The binder covers a surface where an exposed strand edge runs beside a helix in the target, a relaxase/mobilisation nuclease domain-containing protein from Halomicrobium. The strand offers backbone hydrogen bonds, and the helix presents hydrophobic side chains among several arginines.

Target sequence: MIVKTDFQRGDAGALVDYIKYDRKAEEQRVPVRDPSGRDLSDADLEQFVERSEAKGMERHFIISPDPDATMSSTDLDRGTRRLLSDWRSGRPSASYVYAIHDAGEKPHVHAAVIGQERDLWMGRDDVVELREQARDAFREADRLPTRERQQQGEREAIPESARGPSRDDVE

The starting design is a 65-residue minibinder: MIEYEVSIWEDNGFRKFVFTLPDDDPRPYVEVEVGGDTYSIGRNSQIVVVSDDPLILITRRRKEQ

The two are predicted to dock like this:
Amino acid sequence: MIVKTDFQRGDAGALVDYIKYDRKAEEQRVPVRDPSGRDLSDADLEQFVERSEAKGMERHFIISPDPDATMSSTDLDRGTRRLLSDWRSGRPSASYVYAIHDAGEKPHVHAAVIGQERDLWMGRDDVVELREQARDAFREADRLPTRERQQQGEREAIPESARGPSRDDVE
Amino acid sequence: MIEYEVSIWEDNGFRKFVFTLPDDDPRPYVEVEVGGDTYSIGRNSQIVVVSDDPLILITRRRKEQ
């Protein structure tokens, strides 16, 4: 897995607009989801952006398979929520929304994270930990693809991804 | 002075490079080349790249006197 992330000052409005549209799909609107995997309405996204104004910082995550790897959008969706749940466990002000862009050669995730600067900042130890968090979050998707695992993964992706962890009180 | 720092973990080691820019540098973004790739780093901002190898952290922030 390759994880790229940056942060900067500002509200999340431009970033949310950027992730809502897959440029490689003729700017087709894609679902934007919360940590439980639920699709958010425009009103939900406006509230997220309004909260970001009070916090003043945004962090962008781009999560993609390795160049030589194959991963389904369902596995990418589930692994993203595991990764961001682990990453934000020590970051109480952090909240996020995300979208899967899958019109290109490989599916990838864009996530918009808002929070206080101290919770969005990453030191060198956090970077090393993020590598392990990414390995743990996506380990089952890459480990040993078999027909049984592949079939089970496909059947689980719809209901289990939709009911992934939701922490309404994490903000 | 504005400082940017590049931290790289690869193979068997860790490397750190520190650069300074004047406070009046007009560029909102500065290009930094790491391992043949180019990154644009904004003011008071970070870029993190995580793969199995390398790990890269680029930080640009104002250095206190």

All structures and changes in binding described here come from computational prediction, and none is measured in the laboratory.

At the start, Q46, V48 and V50 in the binder's fifth strand pair with the backbone of target F7, T5 and V3. The binder's sixth strand lies against the target's helix and its loop residue W121, and the first two strands reach target R124. Each variant carries mutations in the binder and is compared with the design it is made from, the best so far, called the reference.

The first variant combines E5->W, S51->Q, D52->W and L55->D. Binder E5 has no steady contact, and S51 grazes target M1, I2 and R131. The loop residue D52 forms a salt bridge with target R135 and a backbone hydrogen bond to R131, though it lies near the like-charged D66. Binder L55 rests on target V127, V128 and R131. This variant is predicted to bind much more weakly, and it cannot be placed reliably on the target. Removing a salt bridge and setting a carboxylate against two valines are both plausible causes, but their effects cannot be separated.

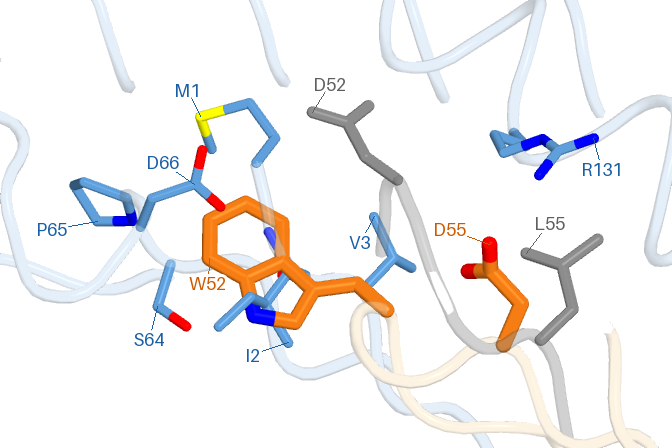
D52->W and L55->D laid onto the reference pose near target I2, D66 and R131, with old side chains gray, new ones orange and target residues blue. These views use one predicted model apiece and draw its polar contacts as dashes; a bond that most other predictions lack is treated as absent in the text.

V50->I adds one carbon to a fifth-strand residue that pairs with target V3 and sits against L130 and R131. The mutation is predicted to diminish binding. The binder's position becomes uncertain, so the new contacts are unknown. Both side chains are hydrophobic and suit a strand, which suggests that size matters in this space between the target's strand and helix.

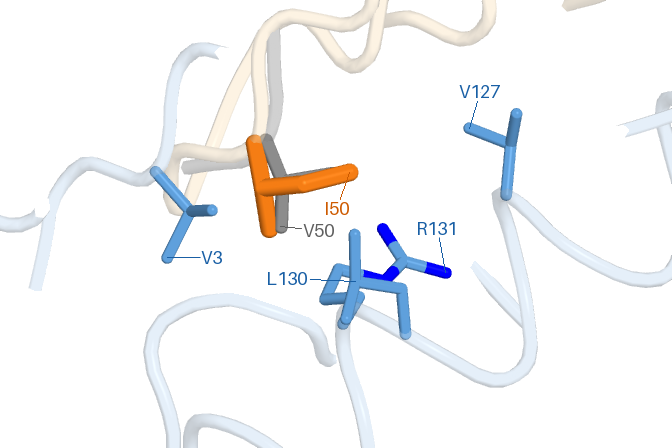
V50->I among target V3, V127, L130 and R131.

P54->K replaces a sixth-strand proline that has no steady contact with the target. The variant is predicted to bind more tightly and becomes the reference. The lysine finds no lasting partner either, but binder S51 now lies against target I2, and the backbone of binder D52 hydrogen bonds to target R135. Removing proline's constraint on the backbone may let the preceding loop settle closer, and the benefit need not come from the charge.

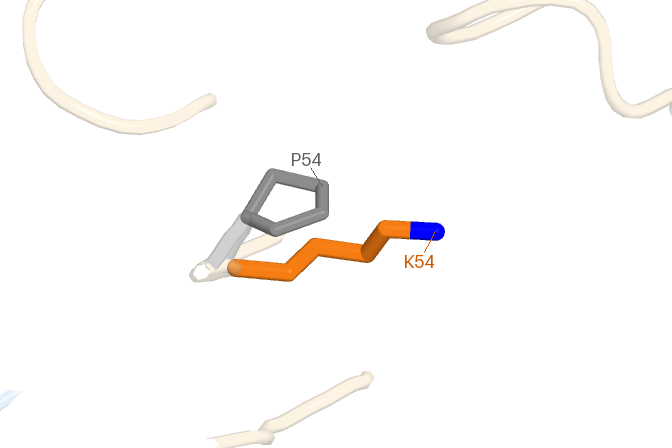
P54->K, with no target residue near enough to show.

I56->T puts a smaller, polar side chain at a sixth-strand position that only brushes target V127. Binding is predicted to weaken. The threonine has no steady contact, and three contacts disappear elsewhere: binder W9 with target V128, binder S51 with target I2, and binder L57 with target G123. The isoleucine probably supports the fold that holds these residues in place.

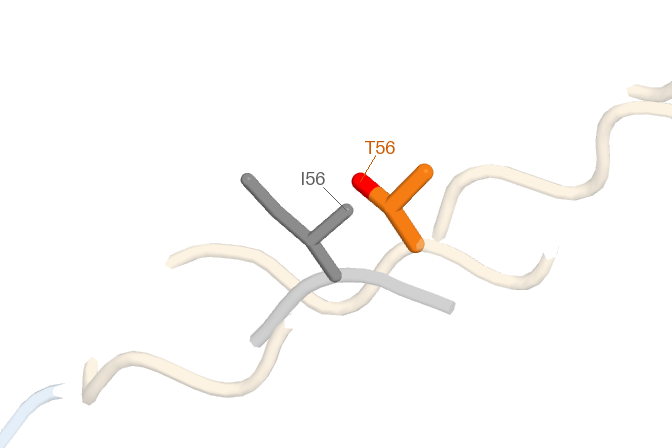
I56->T, with the reference laid onto the variant's pose and no target residue in range.

In the fourth strand, D37->Y exchanges an aspartate with no regular target partner for an aromatic residue. The variant is predicted to bind about as tightly as the reference and is not kept. The tyrosine also makes no steady contact, so its larger surface apparently goes unused.

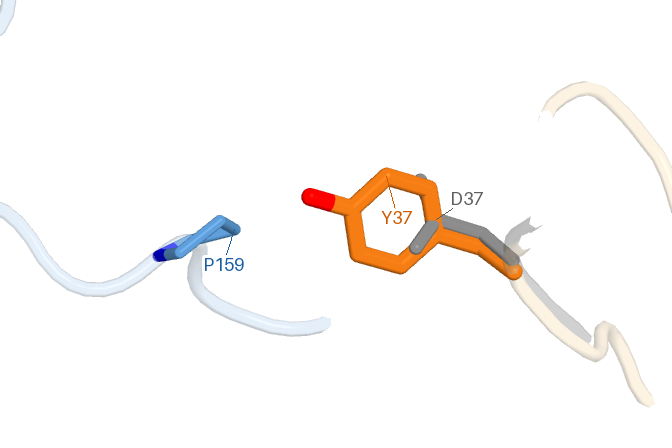
D37->Y near target P159, with the reference laid onto the variant's pose.

Q46->N, I47->T, K54->E and L55->Y alter the fifth and sixth strands together. Binder Q46 lies against target F7 and W121 and hydrogen bonds to R59 and the backbone of M122. Binder I47 grazes target T5 and D6, binder K54 has no steady partner, and binder L55 covers target V127, V128 and R131. The combination is predicted to diminish binding greatly.

Yet N46 keeps the hydrogen bonds to target R59 and M122, T47 gains one to target D6, and Y55 gains one to target R124. Binder E54 brushes target R131, which now forms a salt bridge with binder D11. Packing suffers, however: position 46 pairs with the backbone of target F7 but no longer rests against that residue, and binder W9, F14 and S51 each lose a contact. The added polar bonds may fail to repay the lost packing, although no single mutation can be blamed.

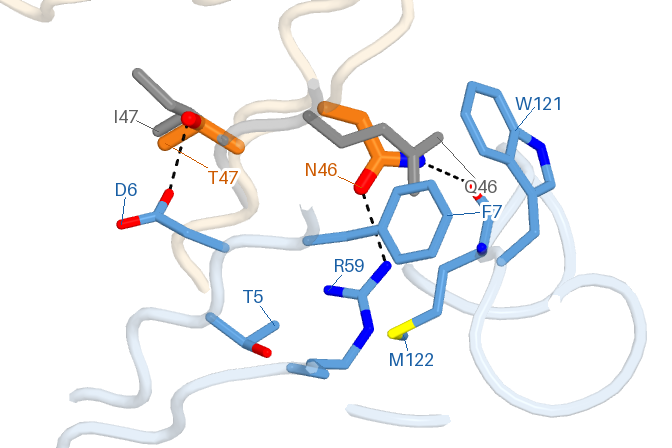
Q46->N and I47->T beside target D6, F7, R59, W121 and M122.

D11->P changes the loop after the binder's first strand, where the reference aspartate has no steady target contact. This variant is predicted to bind more weakly. The proline makes no contact of its own, and the backbone of binder D52 loses its hydrogen bond to target R135. A stiffer loop, or the loss of a negative charge near the arginine-rich helix, could be responsible.

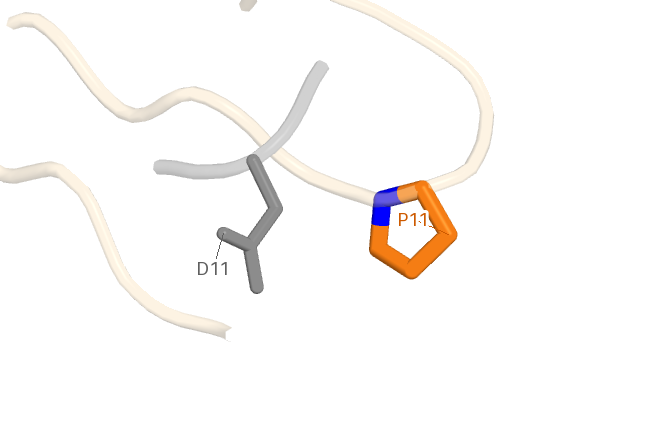
D11->P, with the reference laid onto the variant's pose and no target residue close enough to draw.

S40->R places a long, positive side chain at a fourth-strand position that does not engage the target. Predicted binding is essentially unchanged, and the reference stays. The arginine just reaches target R167, while binder S51 loses its contact with target I2. Neither change appears to count for much.

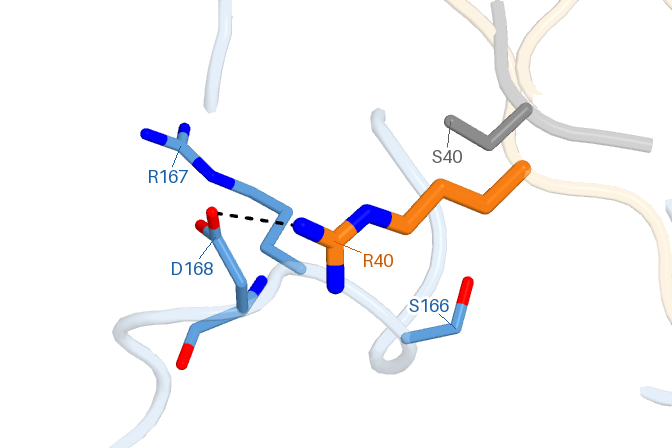
S40->R near target S166, R167 and D168, with the reference laid onto the variant's pose.

The next variant carries Q46->F, V48->I, V50->L and L55->E. Binder Q46 supplies the hydrogen bonds to target R59 and M122, and V48 pairs with target T5 while touching M122 and V127. Binder V50 and L55 together cover target V127, V128, L130 and R131. Much weaker binding is predicted, with no dependable arrangement of the complex. Phenylalanine cannot make glutamine's side-chain hydrogen bonds, both valines are replaced by something larger, and glutamate brings charge to a hydrophobic patch. Any of these could contribute.

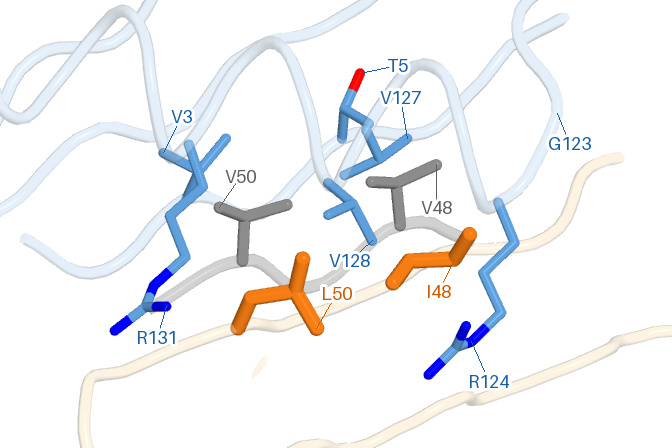
V50->L and V48->I with target V3, T5, V127 and R131.

S45->V, Q46->L, K54->Q and R61->Y are made together. Binder S45 hydrogen bonds to the backbone of target F7, and Q46 to target R59 and M122. Binder K54 has no steady contact, while R61, farther along the sixth strand, leans on target W121. These mutations are predicted to diminish binding sharply, and the binder no longer has a well-defined position. Valine and leucine lack polar side-chain groups, so lost hydrogen bonds at positions 45 and 46 are a reasonable, though unproven, explanation.

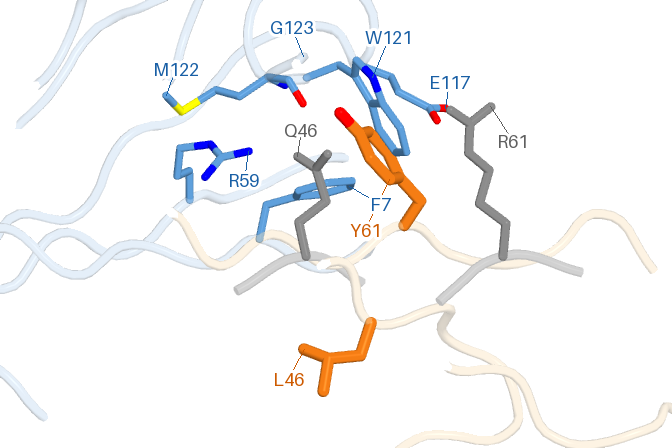
Q46->L and R61->Y laid onto the reference pose near target F7, R59, W121 and M122.

Another variant joins W9->V, D37->I, V50->Q and L55->E. In the first strand, binder W9 spans target R124, V127 and V128. Binder V50 and L55 lie against the same helix, and D37 has no regular partner. The variant is predicted to bind far more weakly. Its placement is too uncertain to give contacts, but shrinking one hydrophobic side chain and making two others polar probably removes much of the surface that matches the helix.

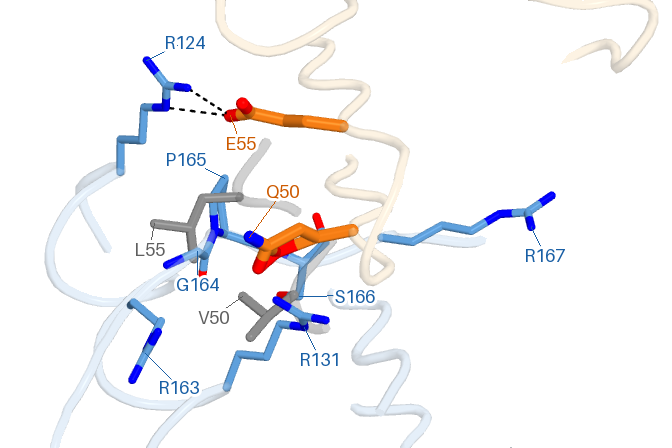
V50->Q and L55->E with target R124, R131 and the stretch from R163 to R167.

T20->V swaps a hydroxyl for a methyl group at a second-strand position without steady target contact. The mutation is predicted to leave binding about the same and is not carried forward. The valine likewise stays clear of the target. Binder F14 loses its contact with target R124, which suggests that this contact contributes little.

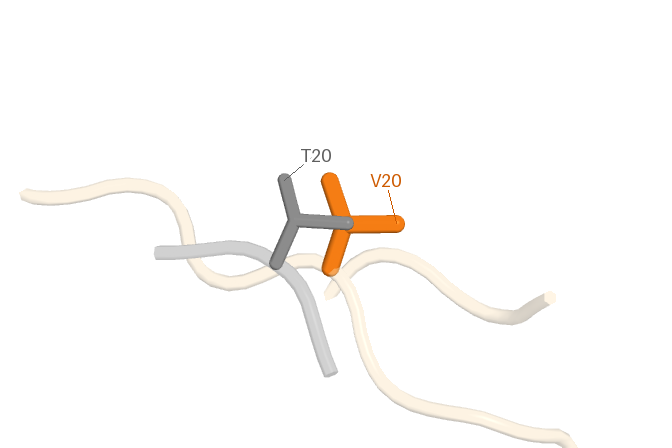
T20->V, with no target residue within drawing distance.

W9->Y, D37->E, S40->R and N44->D involve the first, fourth and fifth strands. Binder W9 touches target R124, V127 and V128, binder N44 grazes target F7, and the other two have no steady contacts. Together the mutations are predicted to boost binding, and all four join K54 in the new reference.

Binder Y9 keeps only the contact with target R124, D44 lightly touches target F7 and R9, and binder E37 and R40 have no lasting partners. Elsewhere, target R131 gains a salt bridge with binder D11 and loses its hydrogen bond to the backbone of binder D52, while binder F14 leaves target R124. The smaller ring at position 9 may help D11 approach the helix, and D44 may suit the positive charge of target R9. Only S40->R has been tested alone, with little effect, so the source of the gain remains open.

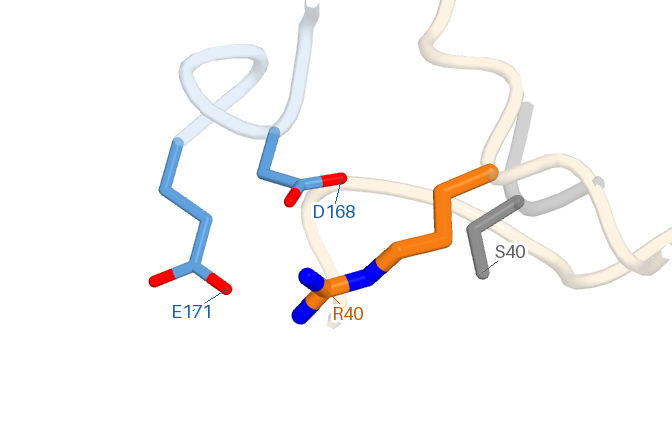
S40->R with target D168 and E171.

L57->Y enlarges a sixth-strand residue that sits against target G123, R124 and V127, where the helix begins. The variant is predicted to bind more weakly. The tyrosine keeps these contacts, touches target M122 and hydrogen bonds to its backbone, but the binder shifts on the target. Making room for the ring probably costs more across the interface than the local gains return.

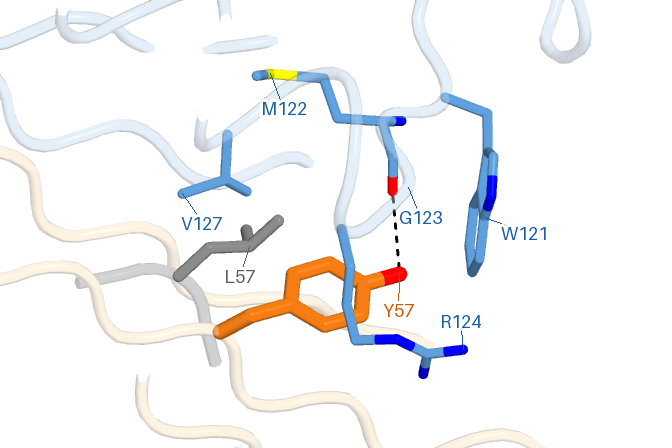
L57->Y beside target M122, G123, R124 and V127, with the reference laid onto the variant's pose.

Y29->F, I47->E, V50->I and L57->I form the next combination. Binder Y29 is a loop residue without steady contact, and I47 brushes target T5 and D6. Binder V50 fits against target V3, L130 and R131, and L57 against target G123, R124 and V127. Predicted binding falls steeply. Binder F29 stays out of contact, but E47 puts a negative charge close to target D6. Binder I50 keeps its backbone pairing while its packing moves from target V3 to V127, and I57 loses target G123. Binder Q46 and S51 also stop packing against target M122 and I2, respectively. Charge repulsion may therefore add to the penalty already seen for V50->I alone.

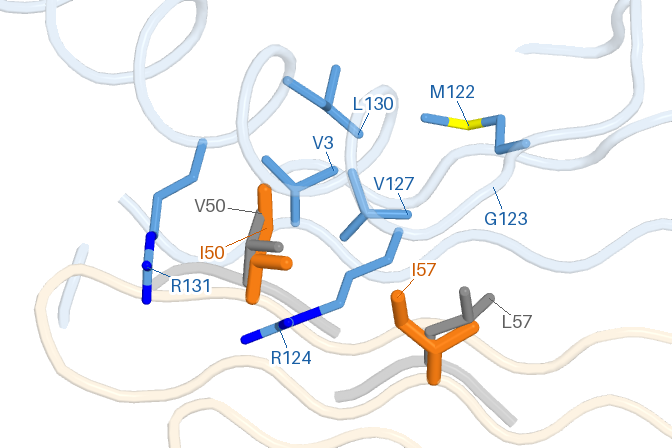
V50->I and L57->I with target V3, G123, V127, L130 and R131.

Near the binder's amino terminus, I2->T changes a first-strand residue that has no steady target contact. The mutation is predicted to boost binding, and this variant becomes the reference. The threonine does not engage the target either, so the contacts do not explain the gain.

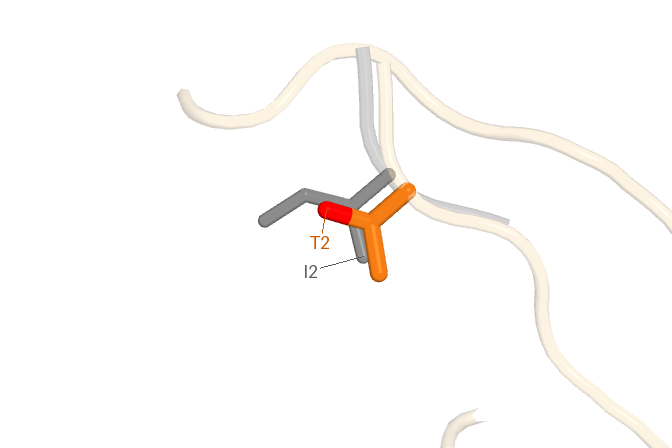
Binder I2->T, with no target residue near enough to appear.

E37->Y, V48->W, L57->Y and T59->I each introduce a bulkier side chain. Binder E37 has no regular partner, whereas V48 lies against target T5 and V127, L57 against target G123 and V127, and T59 against target W121. This variant is predicted to bind much more weakly, and no reliable complex emerges. L57->Y is already unfavorable alone, and a tryptophan in the middle of the paired strand may crowd the interface further.

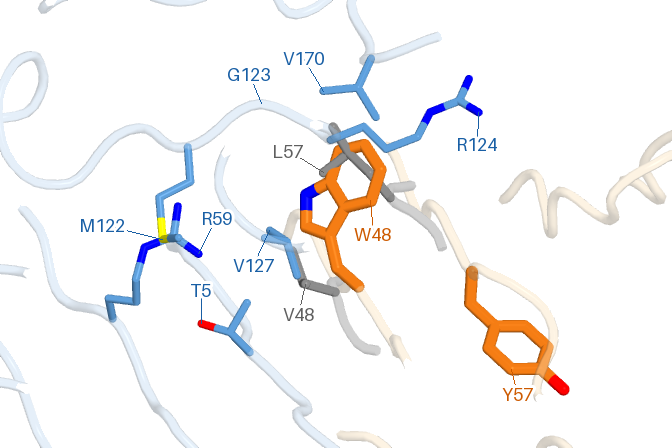
V48->W and L57->Y among target T5, R59, M122, G123 and V127.

D11->P is now made in a reference where the loop aspartate forms a salt bridge with target R131. As before, it is predicted to diminish binding. The salt bridge disappears, as does a backbone hydrogen bond that binder K54 now makes to the same arginine, although binder S45 gains one to the backbone of target F7. Losing the charge pair probably matters, but proline is also unfavorable when there is no steady bridge to lose, so loop shape or longer-range attraction may contribute.

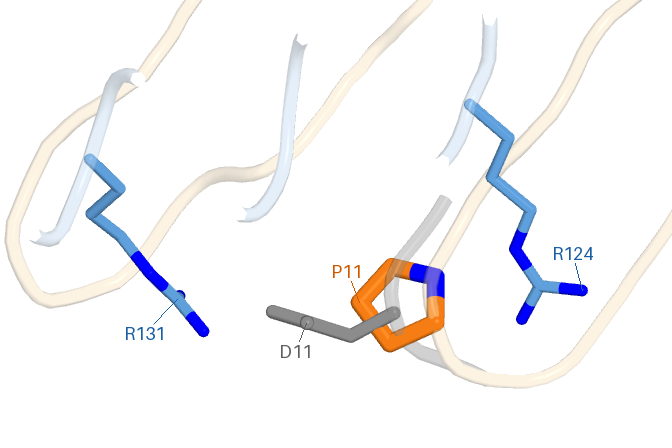
D11->P near target R124 and R131.

The best design overall carries I2->T, W9->Y, D37->E, S40->R, N44->D and P54->K, and it is predicted to bind much more tightly than the starting design.

Final sequence: MTEYEVSIYEDNGFRKFVFTLPDDDPRPYVEVEVGGETYRIGRDSQIVVVSDDKLILITRRRKEQ

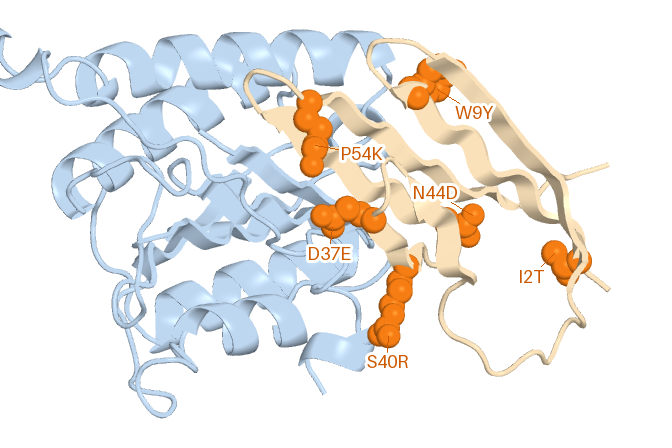
The whole final complex, with the target pale blue, the binder pale orange and side chains that differ from the start shown as orange spheres.

The predictions favor a binder that pairs with the target's strand through positions 46, 48 and 50. Glutamine at 46 both packs against target F7 and W121 and hydrogen bonds to R59 and M122, while compact valines suit 48 and 50. Leucines at binder positions 55 and 57 cover the hydrophobic face of the helix around target V127, and binder T59 and R61 rest on target W121. Single mutations support V50 and L57 directly, whereas the evidence for the others comes from combinations. At the rim, the favored design has aspartates at 11 and 52 facing target R131 and R135, an aromatic residue at 9 against target R124, and lysine in place of proline at 54. Threonine at binder position 2 is also favored, for no evident reason.

The predictions argue against extra bulk at binder positions 50 and 57 and against proline at 11. Less directly, they disfavor a large ring at 48, a purely hydrophobic side chain at 46, and acidic residues at 47 or 55. On this surface, an extra hydrogen bond appears to be worth less than keeping the strand pairing and the close hydrophobic fit beside it.